Side-chain changes in a minibinder against a DinB family protein

The target is a DinB family protein from Flavobacterium.

Target sequence: MGLNEKIEIFKKTLNYVLVENSAKPVEDFEIKPSENKWSKKEILGHLIDSAINNIQRFTEIQTFEKPYKISTYNPDDLVKSNDYQNKNNQELLDLWMNLNLHILHIVKNQTNETLTYQLILPNGELSDLQFLIEDYFDHLYHHLNQINPKWI

Starting binder sequence: MTEDERYKLAEKLIEEAANEAYAFAKEEGGEKAGKMLYRFLMLQDLDTATEKDFEAFRKFVEKLVGPENAEKALEIFKAYKKRFDEEKAARQ

Co-folded model of the target and the binder:
């Protein structure tokens, strides 16, 4: 499956979330299963963190020395520090949507050349920008399924 | 027309459609309605949009601003699809 087809799936997924959430809010969105487990709302917050960090990666690789060594972040630390659980639900959904609309803009502007830009993954493996974009999509779908399986 | 030129045309026209739909829906149903139509259209691909996509948009807008306004908003989406197809053909 080529990148253009994966971009189309990404767009359709975002659109489906937009439509479904406006029709029916996610059940138990704010319920934490336990003190040490994220609510669905905090999972959305984790997706906001993922979007922010990957926007930085997708844009830095354009000008940084290659192979571009991507940095890691601690998901639990970021979700806690951002305090997503206590933010307004619709404001978080809007932020998530707007960040992904920007990711769509960035991704659609990549060329066959820029997609081959080399990077080093957190596990030390050599890879490229196309893989990082596709991995972002897969990670997004994984967590959207946790929030609401009907979105996938 | 190259794939890049077609992509840029579709992106330009869908953004114009989204801005026009935003203004229409904001006037009819407020800021929330405007933002929702904008976001929906920004996720569309004018090159591949079909009747299925038009019907999905109509149903979405109907829930936000009612059936009469949904038809008016749909005409915006369809007009930009038509403009895209015409400009694409003219640049072949």
């Amino acid at each position: 499956m080529g990148l253009n087809e994966k971009i189309e799936i990404f767009k359709k997924t975002l659109n489906y979330v937009l439509v479904e959430n406006s029709a029916k809010p996610v059940e138990d969105f704010e319920i934490k299963p336990s003190e040490n487990k994220w609510s669905k709302k905090e999972i959305l917050g984790h997706l906001i963190d993922s979007a922010i960090n990957n926007i930085q990666r997708f844009t830095e690789i354009q000008t940084f020395e290659k192979p571009y060594k991507i940095s890691t972040y601690n998901p639990d630390d970021l979700v806690k520090s951002n305090d997503y659980q206590n933010k307004n639900n619709q404001e978080l959904l809007d932020l998530w949507m707007n960040l992904n609309l920007h990711i769509l803009h960035i991704v659609k502007n990549q060329t066959n050349e820029t997609l081959t830009y080399q990077l080093i993954l957190p596990n030390g493996e050599l890879s490229d920008l196309q893989f990082l974009i596709e991995d972002y999509f897969d990670h997004l779908y994984h967590h959207l399924n946790q929030i609401n399986p009907k979105w996938i | 027309m190259t794939e890049d030129e077609r992509y840029k045309l579709a992106e330009k026209l869908i953004e114009e459609a989204a801005n026009e739909a935003y203004a229409f829906a904001k006037e009819e149903g407020g800021e929330k309605a405007g933002k929702m139509l904008y976001r929906f259209l920004m996720l569309q691909d004018l090159d591949t949009a079909t009747e299925k996509d038009f019907e999905a948009f109509r149903k979405f807008v109907e829930k936000l601003v009612g059936p009469e306004n949904a038809e008016k908003a749909l005409e915006i989406f369809k007009a930009y699809k038509k403009r895209f197809d015409e400009e694409k053909a003219a640049r072949q």

Every structure and every shift in binding described here is a prediction, not a measurement.

Q: With the starting binder as the baseline, does methionine in place of Phe60 tend to improve or spoil predicted binding?

A: It spoils it badly. Phe60, on the binder's third helix, rests against the target's Leu18 and Val19, whereas methionine only grazes Val19. This hydrophobic patch seems better covered by a broad, rigid ring than by a slender, flexible chain.

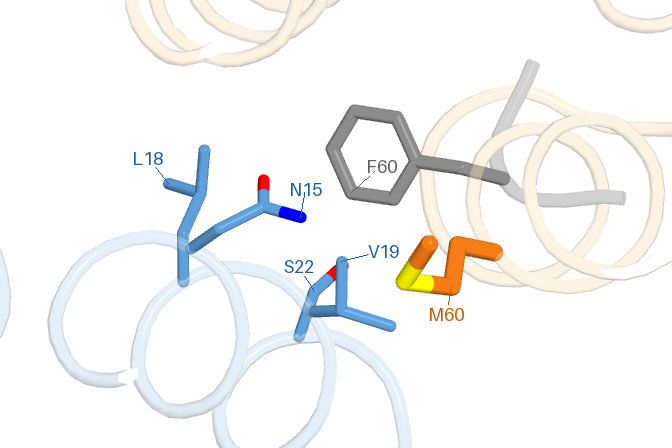
Methionine in place of Phe60, with the old side chain gray, the new one orange, and target Asn15, Leu18, Val19 and Ser22 blue. Each close-up shows one of several predicted models, with close polar atoms joined by dashes; a bond that most other predictions lack is treated as absent in the text.

Q: Does a design with valine in place of Arg39 and asparagine in place of Asp45 gain or lose predicted affinity?

A: It loses a great deal. Arg39, on the second helix, lies against the target's Leu18 and Met97 and forms a salt bridge with its Asp94. Asp45, in a binder loop, sits near the similarly charged target Glu8. The variant cannot be placed reliably on the target, and this design alone cannot separate the two changes.

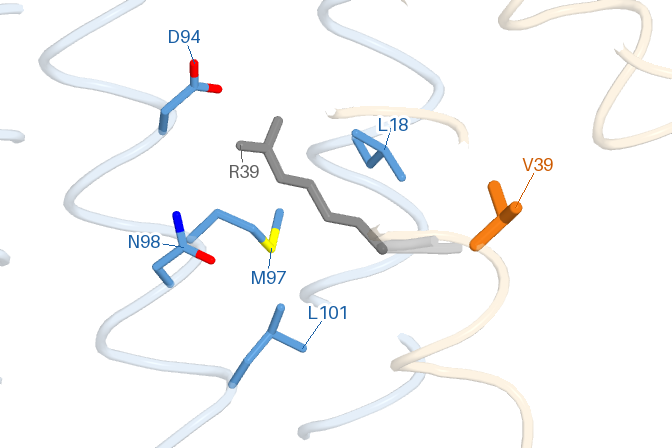
Valine in place of Arg39, with target Leu18, Asp94, Met97, Asn98 and Leu101.

Q: Do proline in place of Leu43 and asparagine in place of Asp45 weaken the modelled interaction?

A: Yes, severely. Leu43, on the second helix, nestles among the target's Leu14, Asn15 and Leu101, and the variant has no dependable bound arrangement. Proline lacks a backbone amide hydrogen and may distort the helix, though its effect is not isolated here.

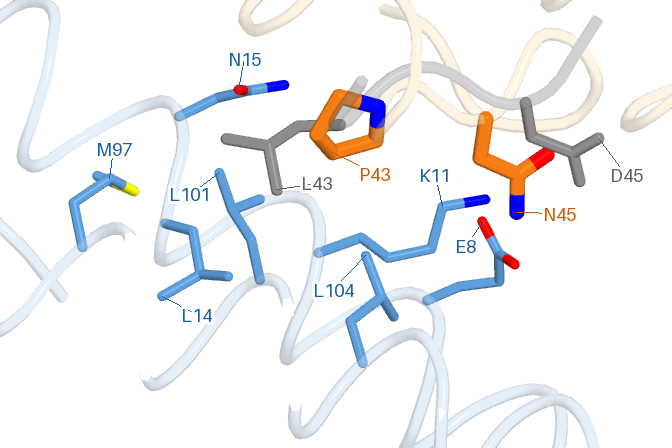
Proline in place of Leu43 and asparagine in place of Asp45, with target residues including Glu8, Leu14, Asn15 and Leu101.

Q: With isoleucine in place of Lys63, is the binder predicted to be stronger or weaker than the baseline?

A: Weaker. Lys63, on the third helix, only brushes the target's Ala23, and isoleucine brushes both Ser22 and Ala23. Such faint contacts do not explain the loss.

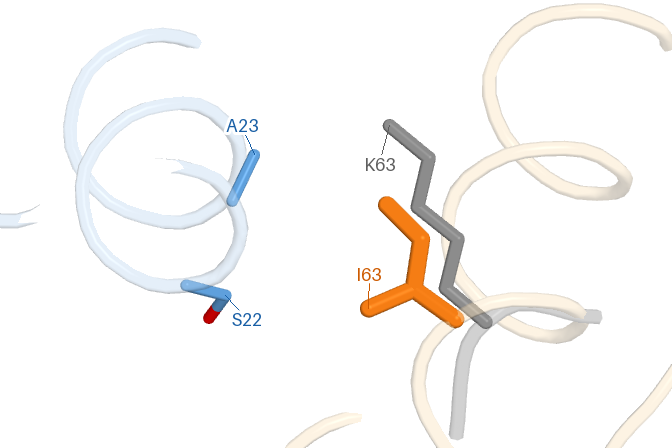
Isoleucine in place of Lys63, with target Ser22 and Ala23.

Q: Is arginine in place of Lys32 expected to improve or spoil binding?

A: It is expected to improve it, and Arg32 joins the baseline. Lysine at this second-helix position has no lasting contact with the target, while arginine lies against target Gln90 and forms a salt bridge with Asp94. Both side chains are positive, so charge alone cannot account for the gain, and the new contacts may not be its whole cause.

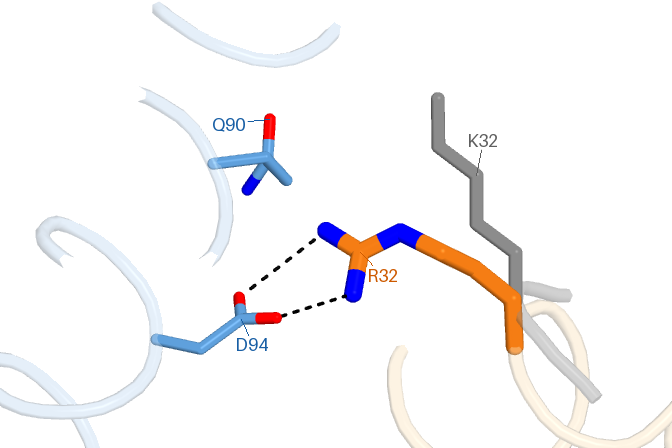
Arginine in place of Lys32, with target Gln90 and Asp94.

Q: Tell me whether aspartate in place of Glu11, together with tyrosine in place of Leu64, raises or lowers computed affinity.

A: It raises it, and both changes are carried forward. On the first helix, Asp11 keeps the packing and salt bridge that glutamate makes with target Lys108. On the third, Tyr64 turns a glancing contact with target Ser22 into a hydrogen bond. The binder's Tyr7 also leaves Lys108 to lie against target Asn4 and Glu8, hydrogen bonding to the latter. The bond to Ser22 is a plausible contributor, but neither change can be credited separately.

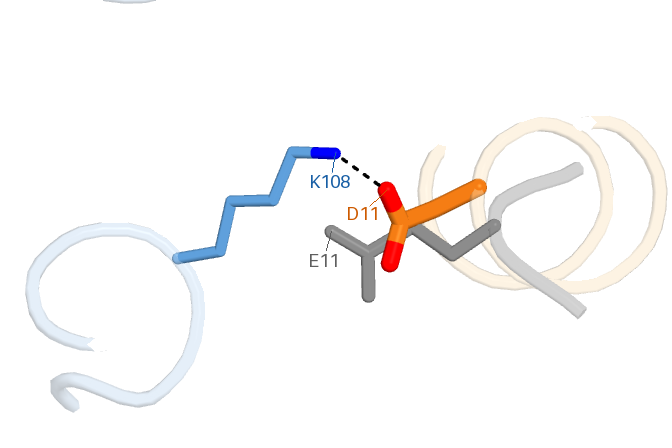
Aspartate in place of Glu11, with target Lys108.

Q: Does valine in place of Arg39, on its own, weaken the predicted interaction?

A: Yes, greatly. In this baseline Arg39 stretches across the target's Leu18, Met97 and Leu101, pairs with Asp94 and hydrogen bonds to Asn98. With valine, no trustworthy complex emerges. The site appears to need both arginine's long hydrocarbon stem and its charged tip, and valine offers neither.

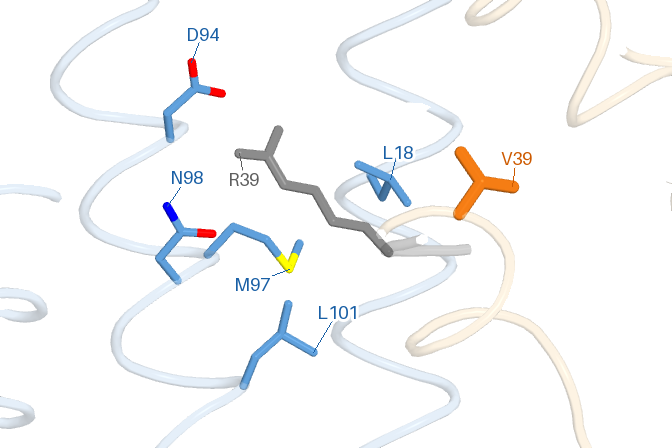
Valine in place of Arg39, laid onto the earlier design's pose, with target Leu18, Asp94, Met97, Asn98 and Leu101.

Q: Which better describes the design with glutamate in place of Arg32: a stronger predicted binder than the baseline, or a weaker one?

A: Neither; it is about equivalent, and Arg32 stays. Glutamate gives up the contact with target Gln90 and the salt bridge to Asp94, and sets a negative charge beside that aspartate. The contacts would suggest a penalty, so its absence implies that this salt bridge is dispensable.

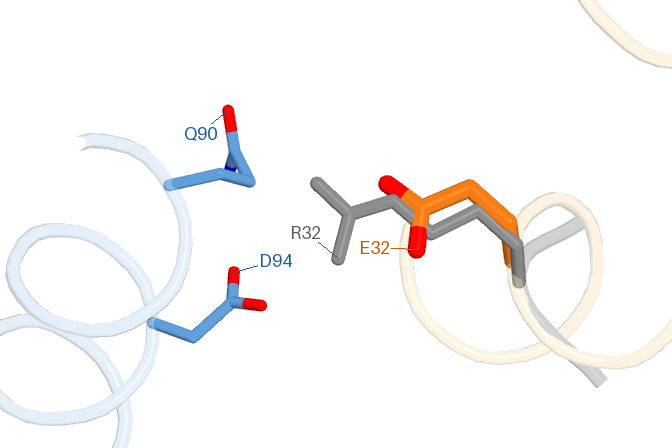
Glutamate in place of Arg32, with target Gln90 and Asp94.

Q: Do aspartate in place of Glu3 and glutamine in place of Met42 tend to improve or spoil modelled binding?

A: They tend to spoil it. Position 3, on the first helix, makes no consistent contact either way. Met42, on the second, skims the target's Lys11, Leu101, Leu104 and Lys108, while glutamine settles against Leu101. Elsewhere, binder Arg32 leaves target Gln90, and binder Gln44 loses its backbone hydrogen bond to target Lys11. These indirect losses may matter, but cannot be assigned to either change.

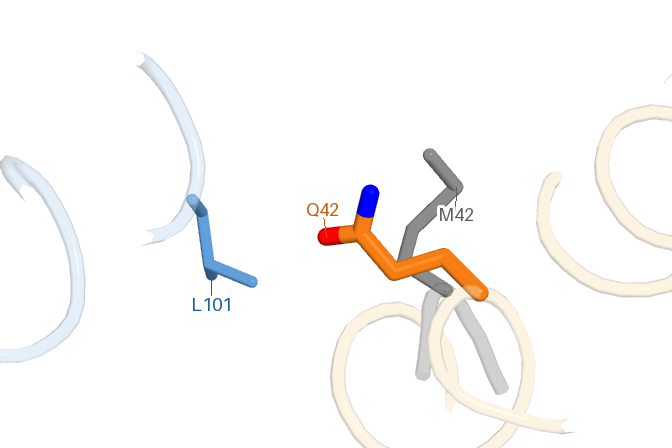
Glutamine in place of Met42, with target Leu101.

Q: Does the binder gain or lose predicted affinity with arginine in place of Gln44?

A: It loses heavily. This loop position keeps both its backbone hydrogen bond to target Lys11 and its hydrogen bond to target Asn15, although binder Phe40 slips away from Asn15. An added positive charge near Lys11 could be unfavorable, but the contacts hardly explain so large a drop.

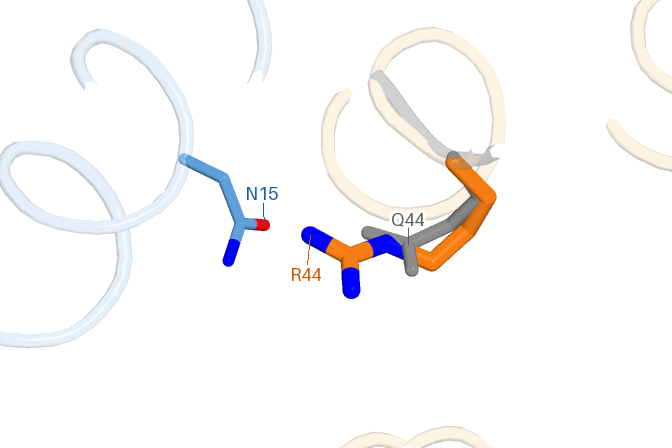
Arginine in place of Gln44, with target Asn15.

Q: Does tyrosine in place of Phe40 weaken the computed interaction?

A: No, it is essentially unaffected, and the baseline keeps Phe40. On the second helix, either ring lies against the target's Asn15 and Val19, and tyrosine also reaches Leu18. The shared aromatic ring probably does the work, with the hydroxyl merely tolerated.

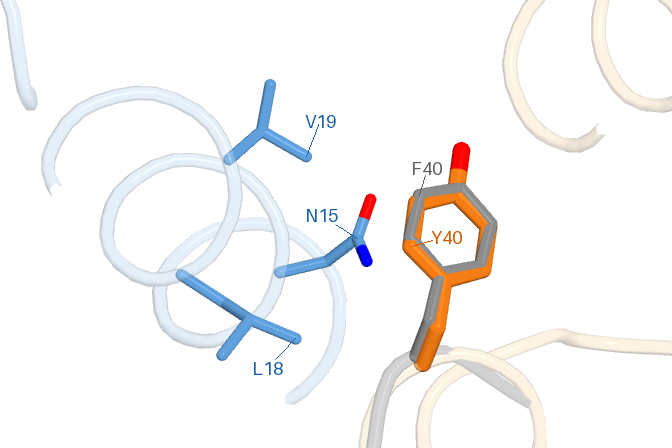
Tyrosine in place of Phe40, with target Asn15, Leu18 and Val19.

Q: Is the design with glutamine in place of Tyr7 expected to be a stronger or a weaker binder than the baseline?

A: Neither; it is expected to bind about equally, and Tyr7 remains. Glutamine on the first helix holds no steady contact, giving up tyrosine's packing against target Asn4 and Glu8 and its hydrogen bond to Glu8. Those interactions apparently add little, perhaps because water can satisfy the same polar groups.

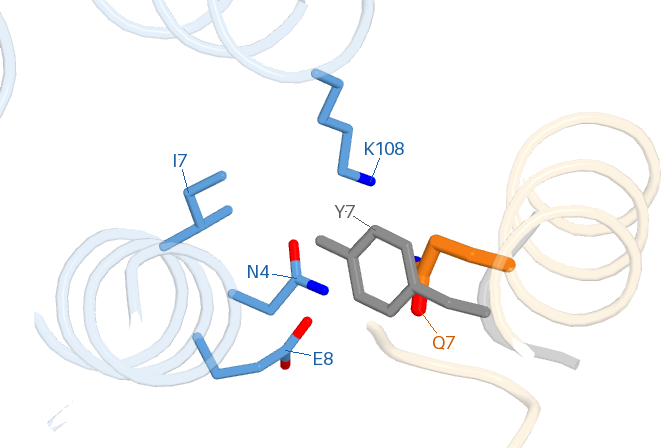
Glutamine in place of Tyr7, with target Asn4, Ile7, Glu8 and Lys108.

Q: Could you tell me whether isoleucine in place of Met36 improves or spoils predicted binding?

A: It spoils it drastically. Met36, on the second helix, leans on target Leu18, and with isoleucine the binder's placement becomes uncertain. Both residues are hydrophobic and similar in size, so shape is the likely issue: methionine can bend to fit, whereas isoleucine branches close to the backbone.

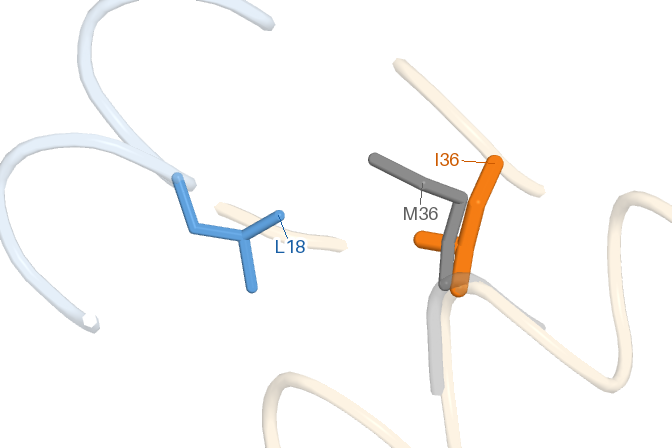
Isoleucine in place of Met36, laid onto the earlier design's pose, with target Leu18.

Q: With tyrosine in place of Leu43, does the design gain or lose modelled affinity?

A: It loses by a wide margin. Leu43 fits among the target's Lys11, Leu14, Asn15 and Leu101, and the tyrosine variant finds no convincing way to sit on the target. A larger ring with a polar tip probably overfills a space that suits a compact aliphatic side chain.

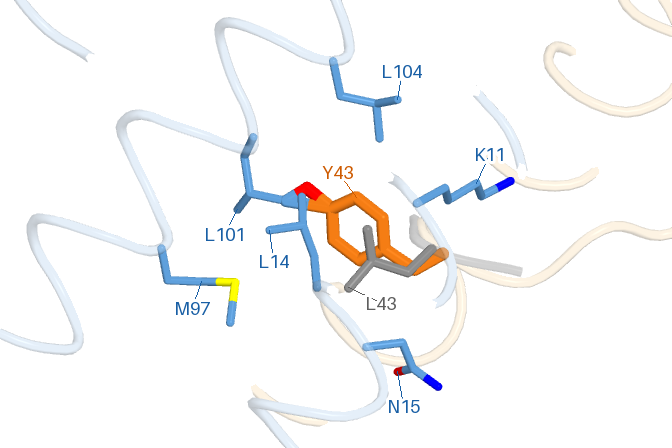
Tyrosine in place of Leu43, with target residues including Lys11, Leu14, Asn15 and Leu101.

Q: Does asparagine in place of Asp45, on its own, weaken the predicted interaction?

A: No, it tightens, and Asn45 enters the baseline. Aspartate in this loop presses a negative charge against target Glu8. Asparagine, neutral and nearly the same shape, keeps the packing and donates a hydrogen bond, which likely turns repulsion into attraction. The two earlier losses involving Asn45 therefore probably stem from the accompanying valine and proline.

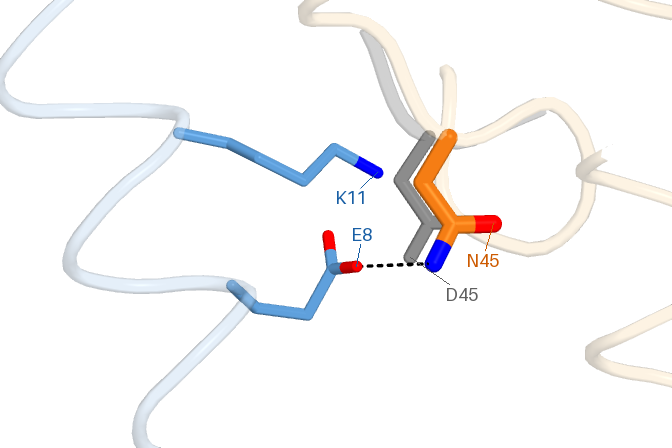
Asparagine in place of Asp45, with target Glu8 and Lys11.

Q: Do alanine in place of Phe40 and threonine in place of Tyr64 give a stronger or a weaker predicted binder?

A: A much weaker one. Alanine only skims the target's Asn15 and Leu18, where the ring covers Asn15 and Val19, and threonine lacks the hydrogen bond to target Ser22. Binder Arg32 also loses its contacts with target Gln90 and Asp94. Shrinking both aromatic side chains plausibly loosens the fit, though the share of each is unknown.

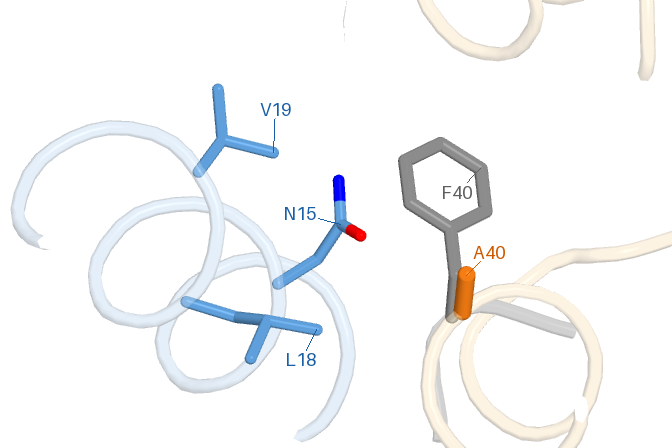
Alanine in place of Phe40, with target Asn15, Leu18 and Val19.

Q: Does arginine in place of Met42 tend to improve or spoil computed binding?

A: It seems to do neither, so Met42 is retained. Arginine exchanges methionine's light contacts for firmer packing against target Lys108, but brings two positive charges together, and binder Arg39 loses touch with target Leu101. The gains and costs may roughly cancel.

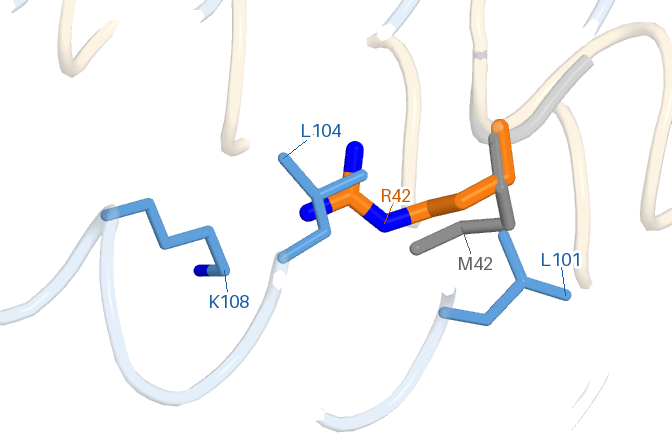
Arginine in place of Met42, with target Leu101, Leu104 and Lys108.

Q: Tell me whether the design with serine in place of Lys63 gains or loses predicted affinity.

A: Neither; it is about unchanged, and Lys63 stays. Lysine here grazes the target's Val19, Ser22 and Ala23, while serine makes no lasting contact. Since lysine can be spared, the earlier loss may reflect something about isoleucine, such as its branched, nonpolar bulk.

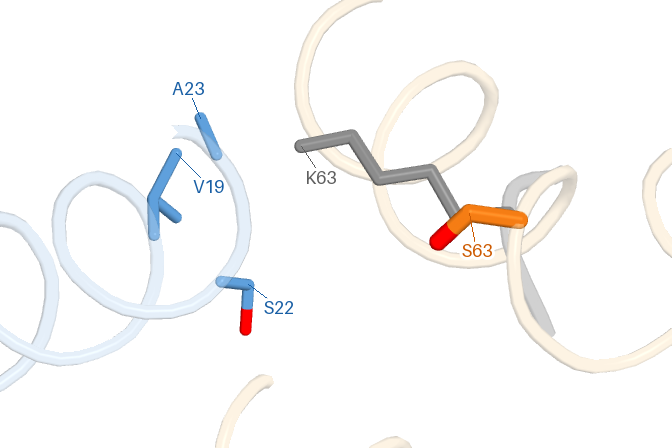
Serine in place of Lys63, with target Val19, Ser22 and Ala23.

The best design overall has aspartate in place of Glu11, arginine in place of Lys32, asparagine in place of Asp45 and tyrosine in place of Leu64. It is predicted to bind far better than the starting binder, and its interface is modelled with confidence.

Final binder sequence: MTEDERYKLADKLIEEAANEAYAFAKEEGGERAGKMLYRFLMLQNLDTATEKDFEAFRKFVEKYVGPENAEKALEIFKAYKKRFDEEKAARQ

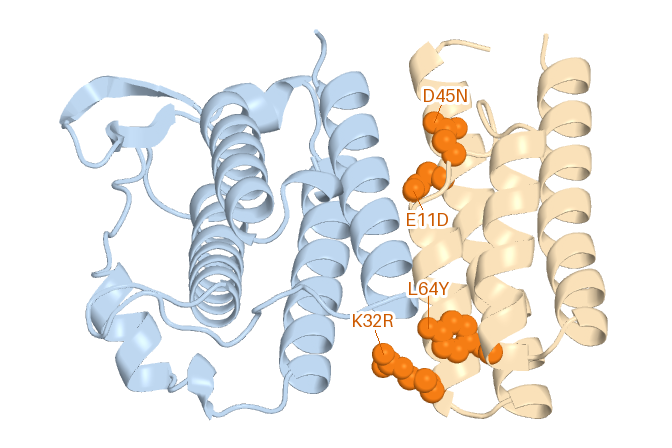
The whole final complex, with the target pale blue, the binder pale orange and the side chains that differ from the start as orange spheres.

The predictions favor a binder that closely covers the target's hydrophobic surface around Leu14, Leu18, Val19, Met97 and Leu101. The binder's second helix carries much of this, with flexible methionine at 36, an aromatic ring at 40, compact leucine at 43 and arginine at 39, which also reaches target Asp94 and Asn98. Phenylalanine at 60 adds cover from the third helix.

Around that core, the predictions prefer glutamine at binder position 44 and neutral asparagine at 45, facing target Glu8. They favor Asp11 and Tyr64 as a pair, and arginine over lysine at 32, although glutamate does about as well as arginine there. Binder positions 7, 42 and 63 allow some freedom, accepting glutamine, arginine and serine respectively.

The predictions argue against beta-branched replacements at binder positions 36, 39 and 63, tyrosine and probably proline at 43, arginine at 44, a negative charge at 45, removing the ring at 60, and shrinking 40 and 64 together. They also disfavor aspartate at 3 combined with glutamine at 42.